# Editing a minibinder against oyster sulfhydryl light chain

Our target was sulfhydryl light chain from Ostreidae: MSSSNTNPFGEQTYQLKDDMAADFSEAFEMYAKGRGFIHQDILKELLELVEQPMPEDEIKDIIETMCKGSSRLDLEAFLQIMTHKMRSTDPIEQLRDAFKEIDADGSGSIDRSELKEMMMSMMSNDYTEEEIDAMIDKADLDGDGEIDFEEFVAMMNDANP

Our starting minibinder was: SPEALREAKQEIKDVYFPQKRRLRRRLRRAGPGDREALRRAIRRNVEQMVVSVILARWLASQQ

In silico complex, binder last:
Amino acid sequence: MSSSNTNPFGEQTYQLKDDMAADFSEAFEMYAKGRGFIHQDILKELLELVEQPMPEDEIKDIIETMCKGSSRLDLEAFLQIMTHKMRSTDPIEQLRDAFKEIDADGSGSIDRSELKEMMMSMMSNDYTEEEIDAMIDKADLDGDGEIDFEEFVAMMNDANP
Amino acid sequence: SPEALREAKQEIKDVYFPQKRRLRRRLRRAGPGDREALRRAIRRNVEQMVVSVILARWLASQQ
């Protein structure tokens, strides 16, 4: 079966890194189970599995273009979708999403004592405990013993207001 | 300095997110006995990214 590689996204210079392609390929195979394809109805669930959800209307448009009347998507088509998706993904937005995943209580913040333990573990060979305390004090804008994660992530994107 | 923040962002892209993807791949395959340890490793990976930003902000403020 020849790979009829229709590229609905135009010519792309971005390429998935090898570890990304391997991760997405493994996720695809969990649903394809050796058949070499998934049914188009599975695409939404697969995107959620790899933490790259997409609006339903966008999914519909992609299926119409990539499947061309077939009900099936092969691995190559899936990797093209992911190449397009990841080209536009902002690393700072990914960090915000990753933090929400670990923020079990939904507070939007990190406890100071937990943060200090982690920083001592990571950098005590390079910095004194007093310097680490100063770093936390600088990051704790409200002085309330918590680090507001959304403000913190925003610093990565722009000049401070 | 703006250089410290750019370096932290690059480290997040090149070191920490690839590591997180590998951990999540392992979690998808994990049996019940391994899942909690992998979830803790993913949490620690994200916290390391937060620490790298905190350090970069502090270095930038030392100018």

Every structure and binding outcome here is a computed prediction, untested by experiment.

## R28A

We began with R28A, which was predicted to be tolerated. In the binder's first helix, R28 had formed a salt bridge with target D23 and rested against M30 and L49. Alanine kept no steady contact, so those interactions seemed dispensable. The starting design remained the running best.

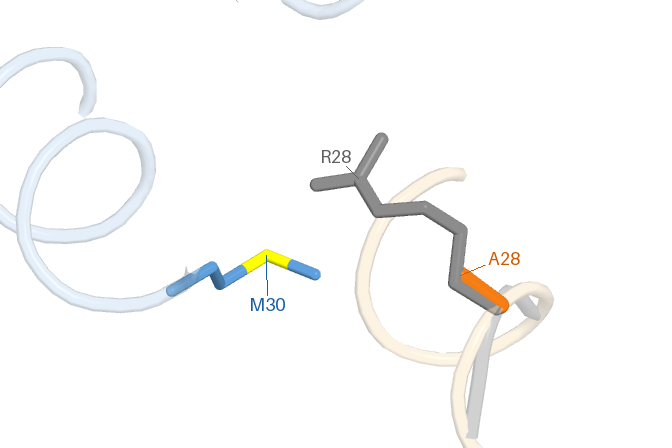
R28A near target M30, with the old binder overlaid on the new pose; close-ups show old side chains in gray, new ones in orange and target residues in blue. Here and below, any dashes link polar atoms that lie close in one sampled model; a bond that most other predictions lack is treated as absent in the text.

## K20R + L55I

With K20R + L55I, predicted affinity held steady. Binder position 20 stayed positive, switching its salt bridge from target E51 to E101. In the second helix, isoleucine touched target M123, Y127 and M135 just as leucine had. Both edits preserved the chemistry, and neither was kept.

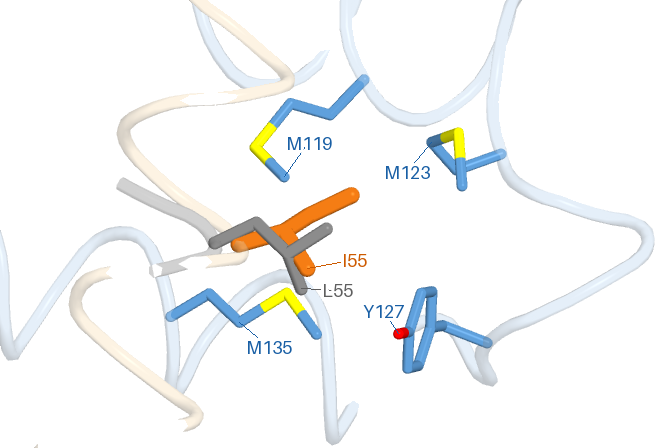
L55I with target M119, M123, Y127 and M135.

## K20P + R43S

K20P + R43S was expected to hurt. The binder lost its salt bridges from K20 to target E51 and from R43 to target E114, and the pose shifted. Proline also disrupts helices, but we couldn't separate that from the lost charges.

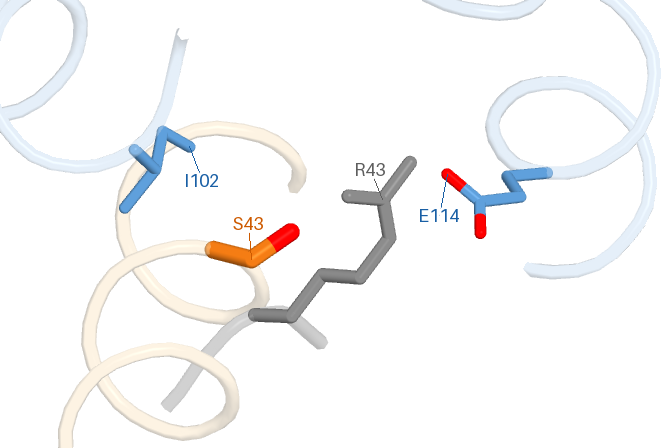
R43S with target I102 and E114.

## R21V + R43V

R21V + R43V left predicted affinity about the same. Binder position 21 traded a salt bridge with target D19 for packing against target V50, while the valine at 43 only grazed target E101 and I102. Apparently neither arginine was essential, though the pair wasn't retained.

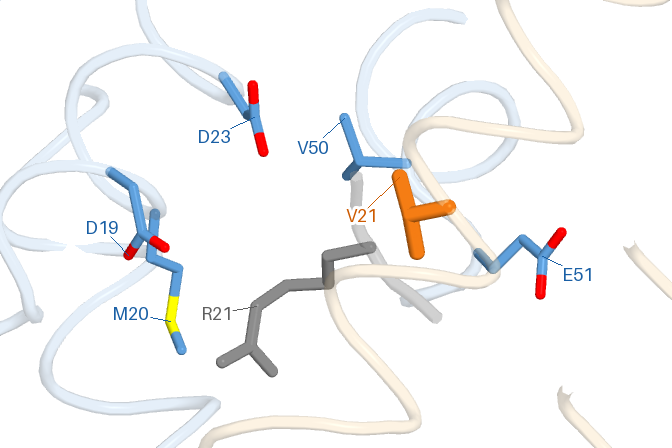
R21V with target D19, M20, D23, V50 and E51.

## S1P + R57N

Predicted affinity increased with S1P + R57N, giving us a new running best. Binder position 1 made no steady contact either way, and asparagine at 57 leaned on target M155 as arginine had. Removing a positive charge near target K138 might have helped, but the contacts offered no clear explanation, and neither edit was tested alone.

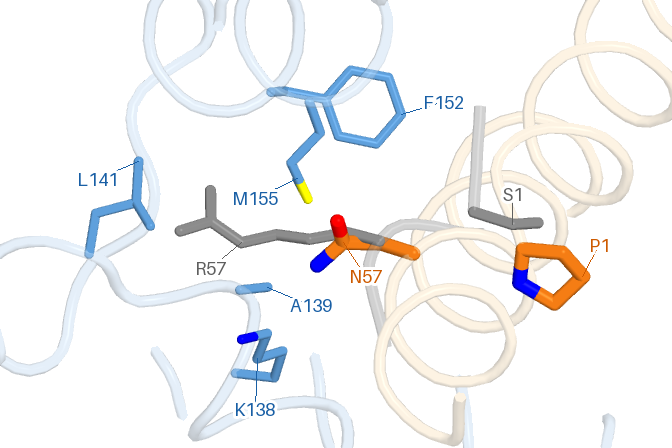
The S1P + R57N variant, with target K138, A139, L141, F152 and M155.

## Q48E

Q48E was predicted to be tolerated, without displacing the running best. Glutamate and glutamine have similar shapes, and both lay against target M122 from the binder's second helix. The added charge seemed to matter little.

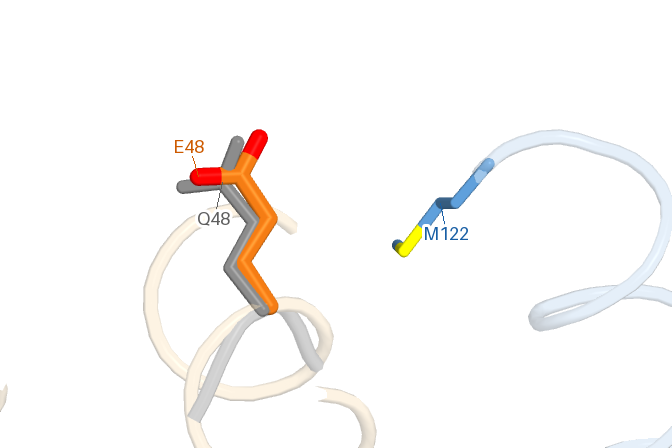
Q48E with target M122.

## R24E + N57R

For R24E + N57R, we saw no real change in predicted affinity. Binder position 24 gave up salt bridges to target E51 and E101, placing a negative charge near the latter. The restored R57 approached the like-charged target K138 but hydrogen-bonded to the backbone of D158, perhaps compensating. We kept N57 and R24.

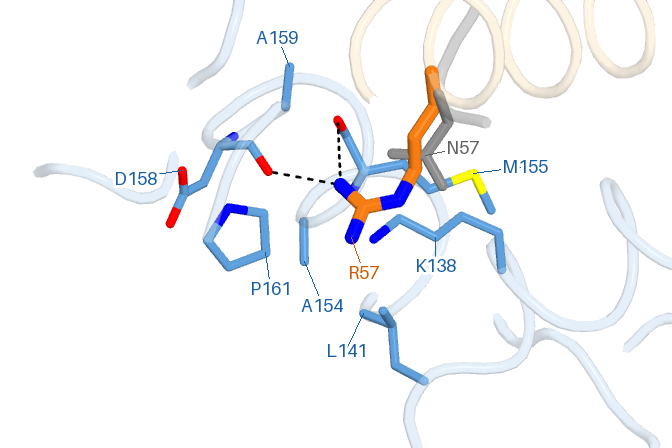
N57R with target K138, L141, A154, M155, D158, A159 and P161.

## K20R + R24G

K20R + R24G was predicted to be damaging. The binder's R20 still paired with target E101, but G24 made no steady contact, both positions lost target E51, and the pose moved. Since K20R had been tolerated in another pairing, glycine's tendency to loosen helices was a plausible, unproven cause.

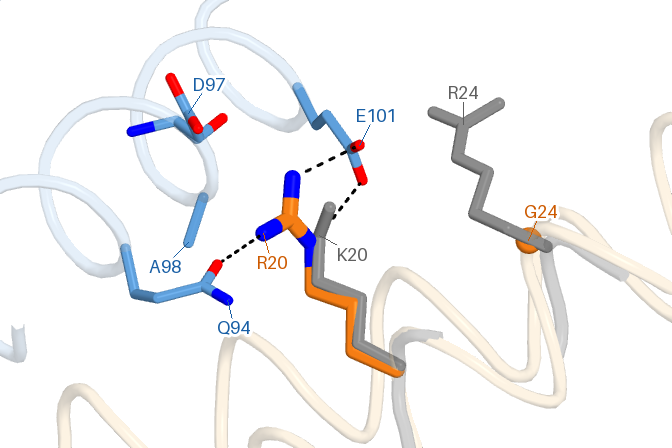
K20R + R24G with target Q94, D97, A98 and E101, the old binder overlaid on the new pose.

## R24T

R24T was expected neither to help nor to hurt. Threonine dropped the binder arginine's salt bridges to target E51 and E101 and put nothing in their place. So this design didn't appear to need them, but the running best stood.

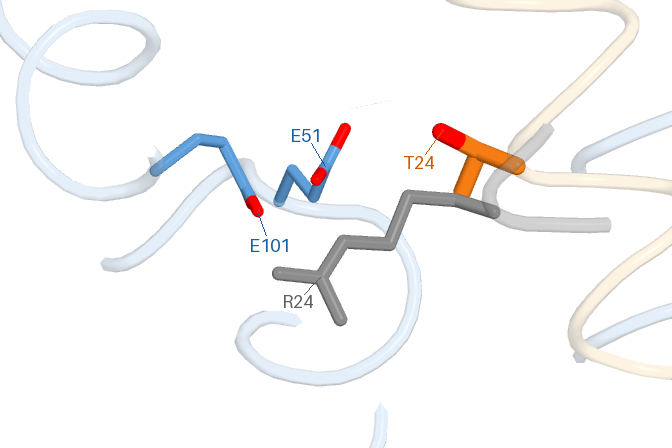
R24T with target E51 and E101.

## R24S

R24S was predicted to be tolerated. The binder's serine replaced those salt bridges with a hydrogen bond to target E51. Position 24 evidently accepted small polar side chains, although with no gain we stayed with arginine.

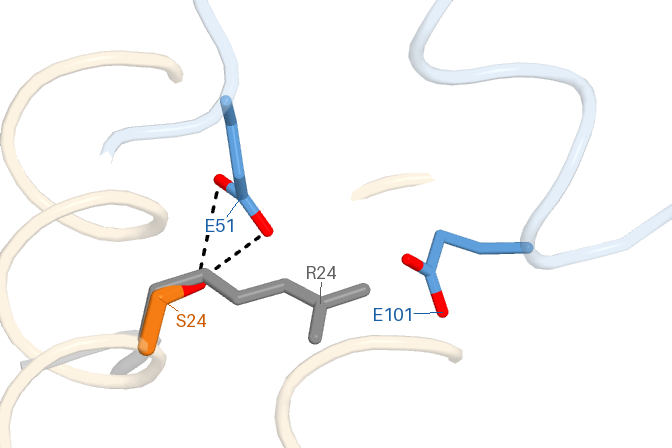
R24S with target E51 and E101.

## L5K + F17L

L5K + F17L made little difference to predicted affinity. Binder L5 had brushed target M155, whereas lysine settled against M156. At binder position 17, leucine kept target Q94 and exchanged L95 for P91, suggesting that an aromatic ring was optional. Neither edit went forward.

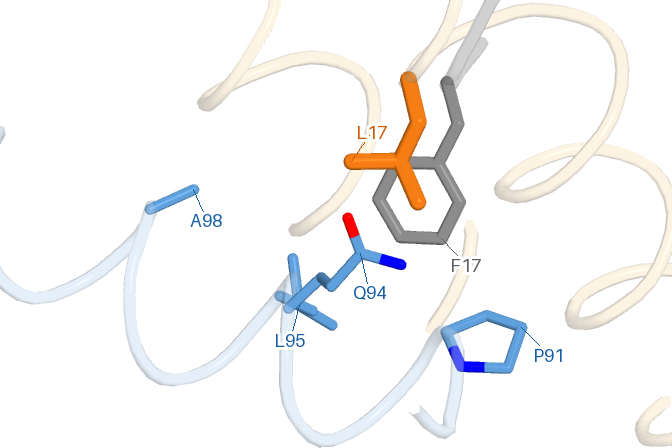
F17L with target P91, Q94, L95 and A98.

## V51H

With V51H, predicted affinity decreased sharply. Binder V51 had nestled among target M118, M119, M122 and M123, and histidine touched those same methionines. Notice that touching isn't the same as fitting: a larger, polar ring probably suited this greasy pocket poorly.

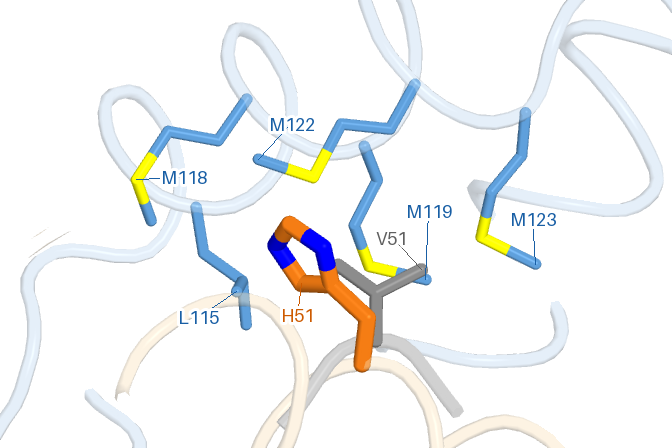
V51H with target L115, M118, M119, M122 and M123.

## V46S

V46S was predicted to be advantageous and became the running best. In the binder's second helix, valine had packed against target A98, E101 and I102. Serine kept A98 and hydrogen-bonded to E101, so a hydroxyl may have better suited this boundary between greasy and charged surfaces. The pose also shifted, bringing binder K9 and I12 onto target P91, which could have contributed.

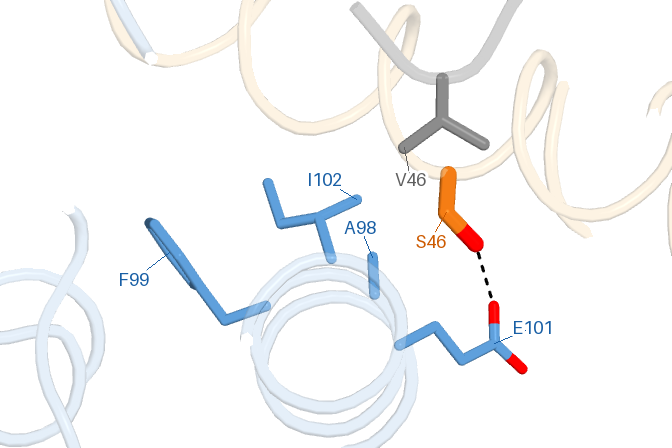
V46S with target A98, F99, E101 and I102.

## R44Y + V50R

R44Y + V50R was expected to hurt badly, and no reliable pose emerged. Binder R44 had rested on target M122, and binder V50 on target A98, F99 and I102. Forcing a long, charged arginine into that hydrophobic patch was the likelier problem, though tyrosine couldn't be cleared.

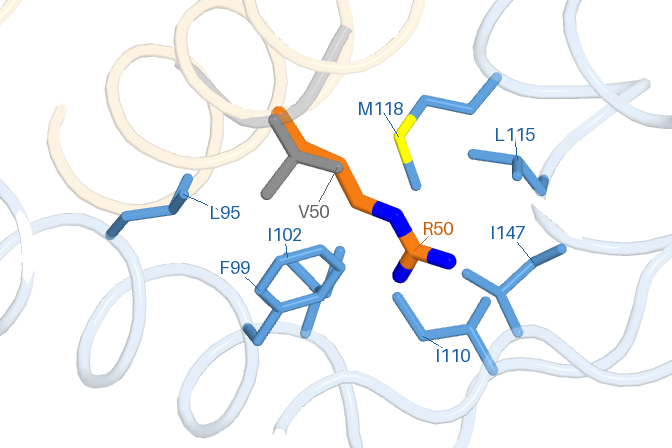
V50R overlaid on the earlier design's pose, with target L95, F99, I102, I110, L115, M118 and I147.

## K20L

Predicted affinity decreased with K20L. The binder's lysine had formed a salt bridge with target E101, while leucine merely skimmed Q94. This single edit suggested that a positive charge mattered here, consistent with the earlier arginine and proline variants.

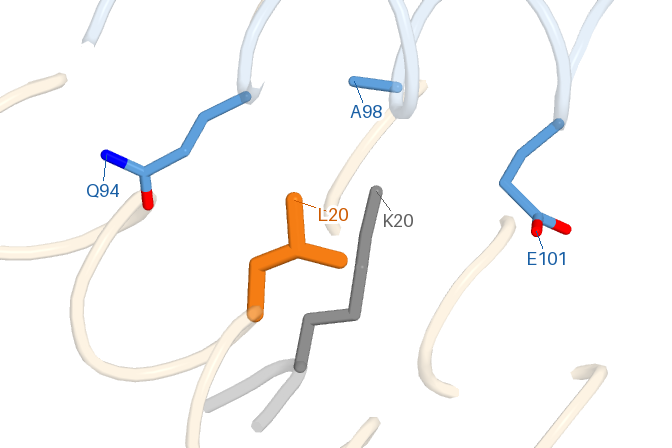
K20L with target Q94, A98 and E101.

## V15I + R43K

V15I + R43K was expected to help, and we carried both edits forward. Binder position 15 had no steady contact before or after, and K43 lost arginine's hydrogen bond to the target E101 backbone. Neither change explained the gain directly. However, the pose shifted: binder R6 reached target A159, and binder K9 hydrogen-bonded to the backbone of target M155 and D158.

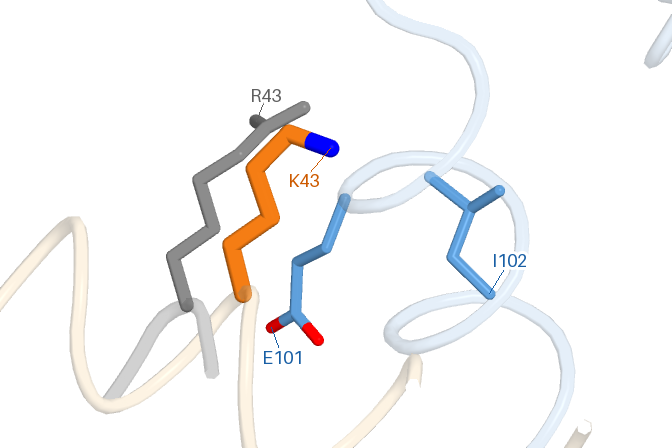
R43K with target E101 and I102.

## K20L + I42S

K20L + I42S was predicted to be severely damaging. Binder position 20 again lost its salt bridge to target E101, while serine at 42 replaced packing on E101 with a hydrogen bond. The newly gained R6 and K9 contacts also vanished. With K20L already unfavorable alone, we couldn't tell how much I42S contributed.

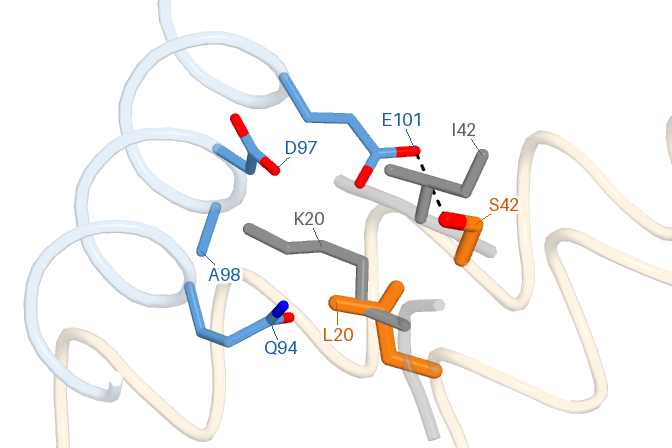
K20L + I42S with target Q94, D97, A98 and E101.

## What the predictions favor

The overall best carried S1P + V15I + R43K + V46S + R57N, with a confidently modelled interface and much higher predicted affinity than the start.

Its sequence was: PPEALREAKQEIKDIYFPQKRRLRRRLRRAGPGDREALRRAIKRNSEQMVVSVILANWLASQQ

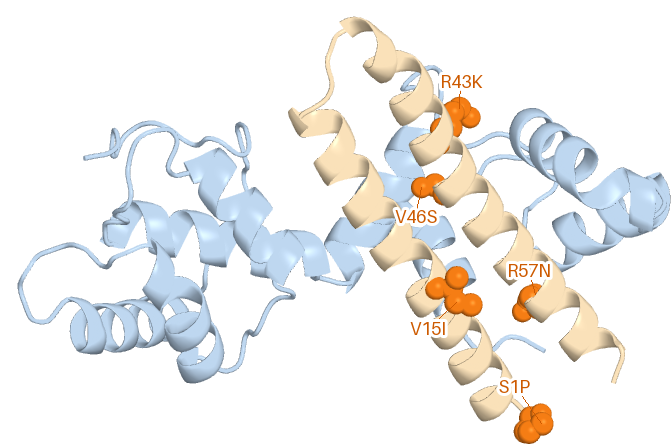
The final complex, with the target pale blue, the binder pale orange and side chains that differ from the start as orange spheres.

So what did this target want? The predictions favored a hydrophobic face on the binder's second helix, with compact V50 against target I102 and F152, and V51 among the methionines. Binder I54, L55 and W58 extended that face over target M135, although I54 and W58 were never varied.

Around this core, the predictions favored polar partners for target E101: a positive side chain at binder position 20 and serine at 46. Binder K9 and K13 also hydrogen-bonded to the target's C-terminal backbone, though neither was tested directly. Salt bridges from binder positions 21, 24 and 28 looked negotiable in the poses where they were tested.

Finally, the predictions argued against bulky polar or charged residues in the core, against removing the charge at position 20, and, more tentatively, against proline or glycine in the middle of the first helix.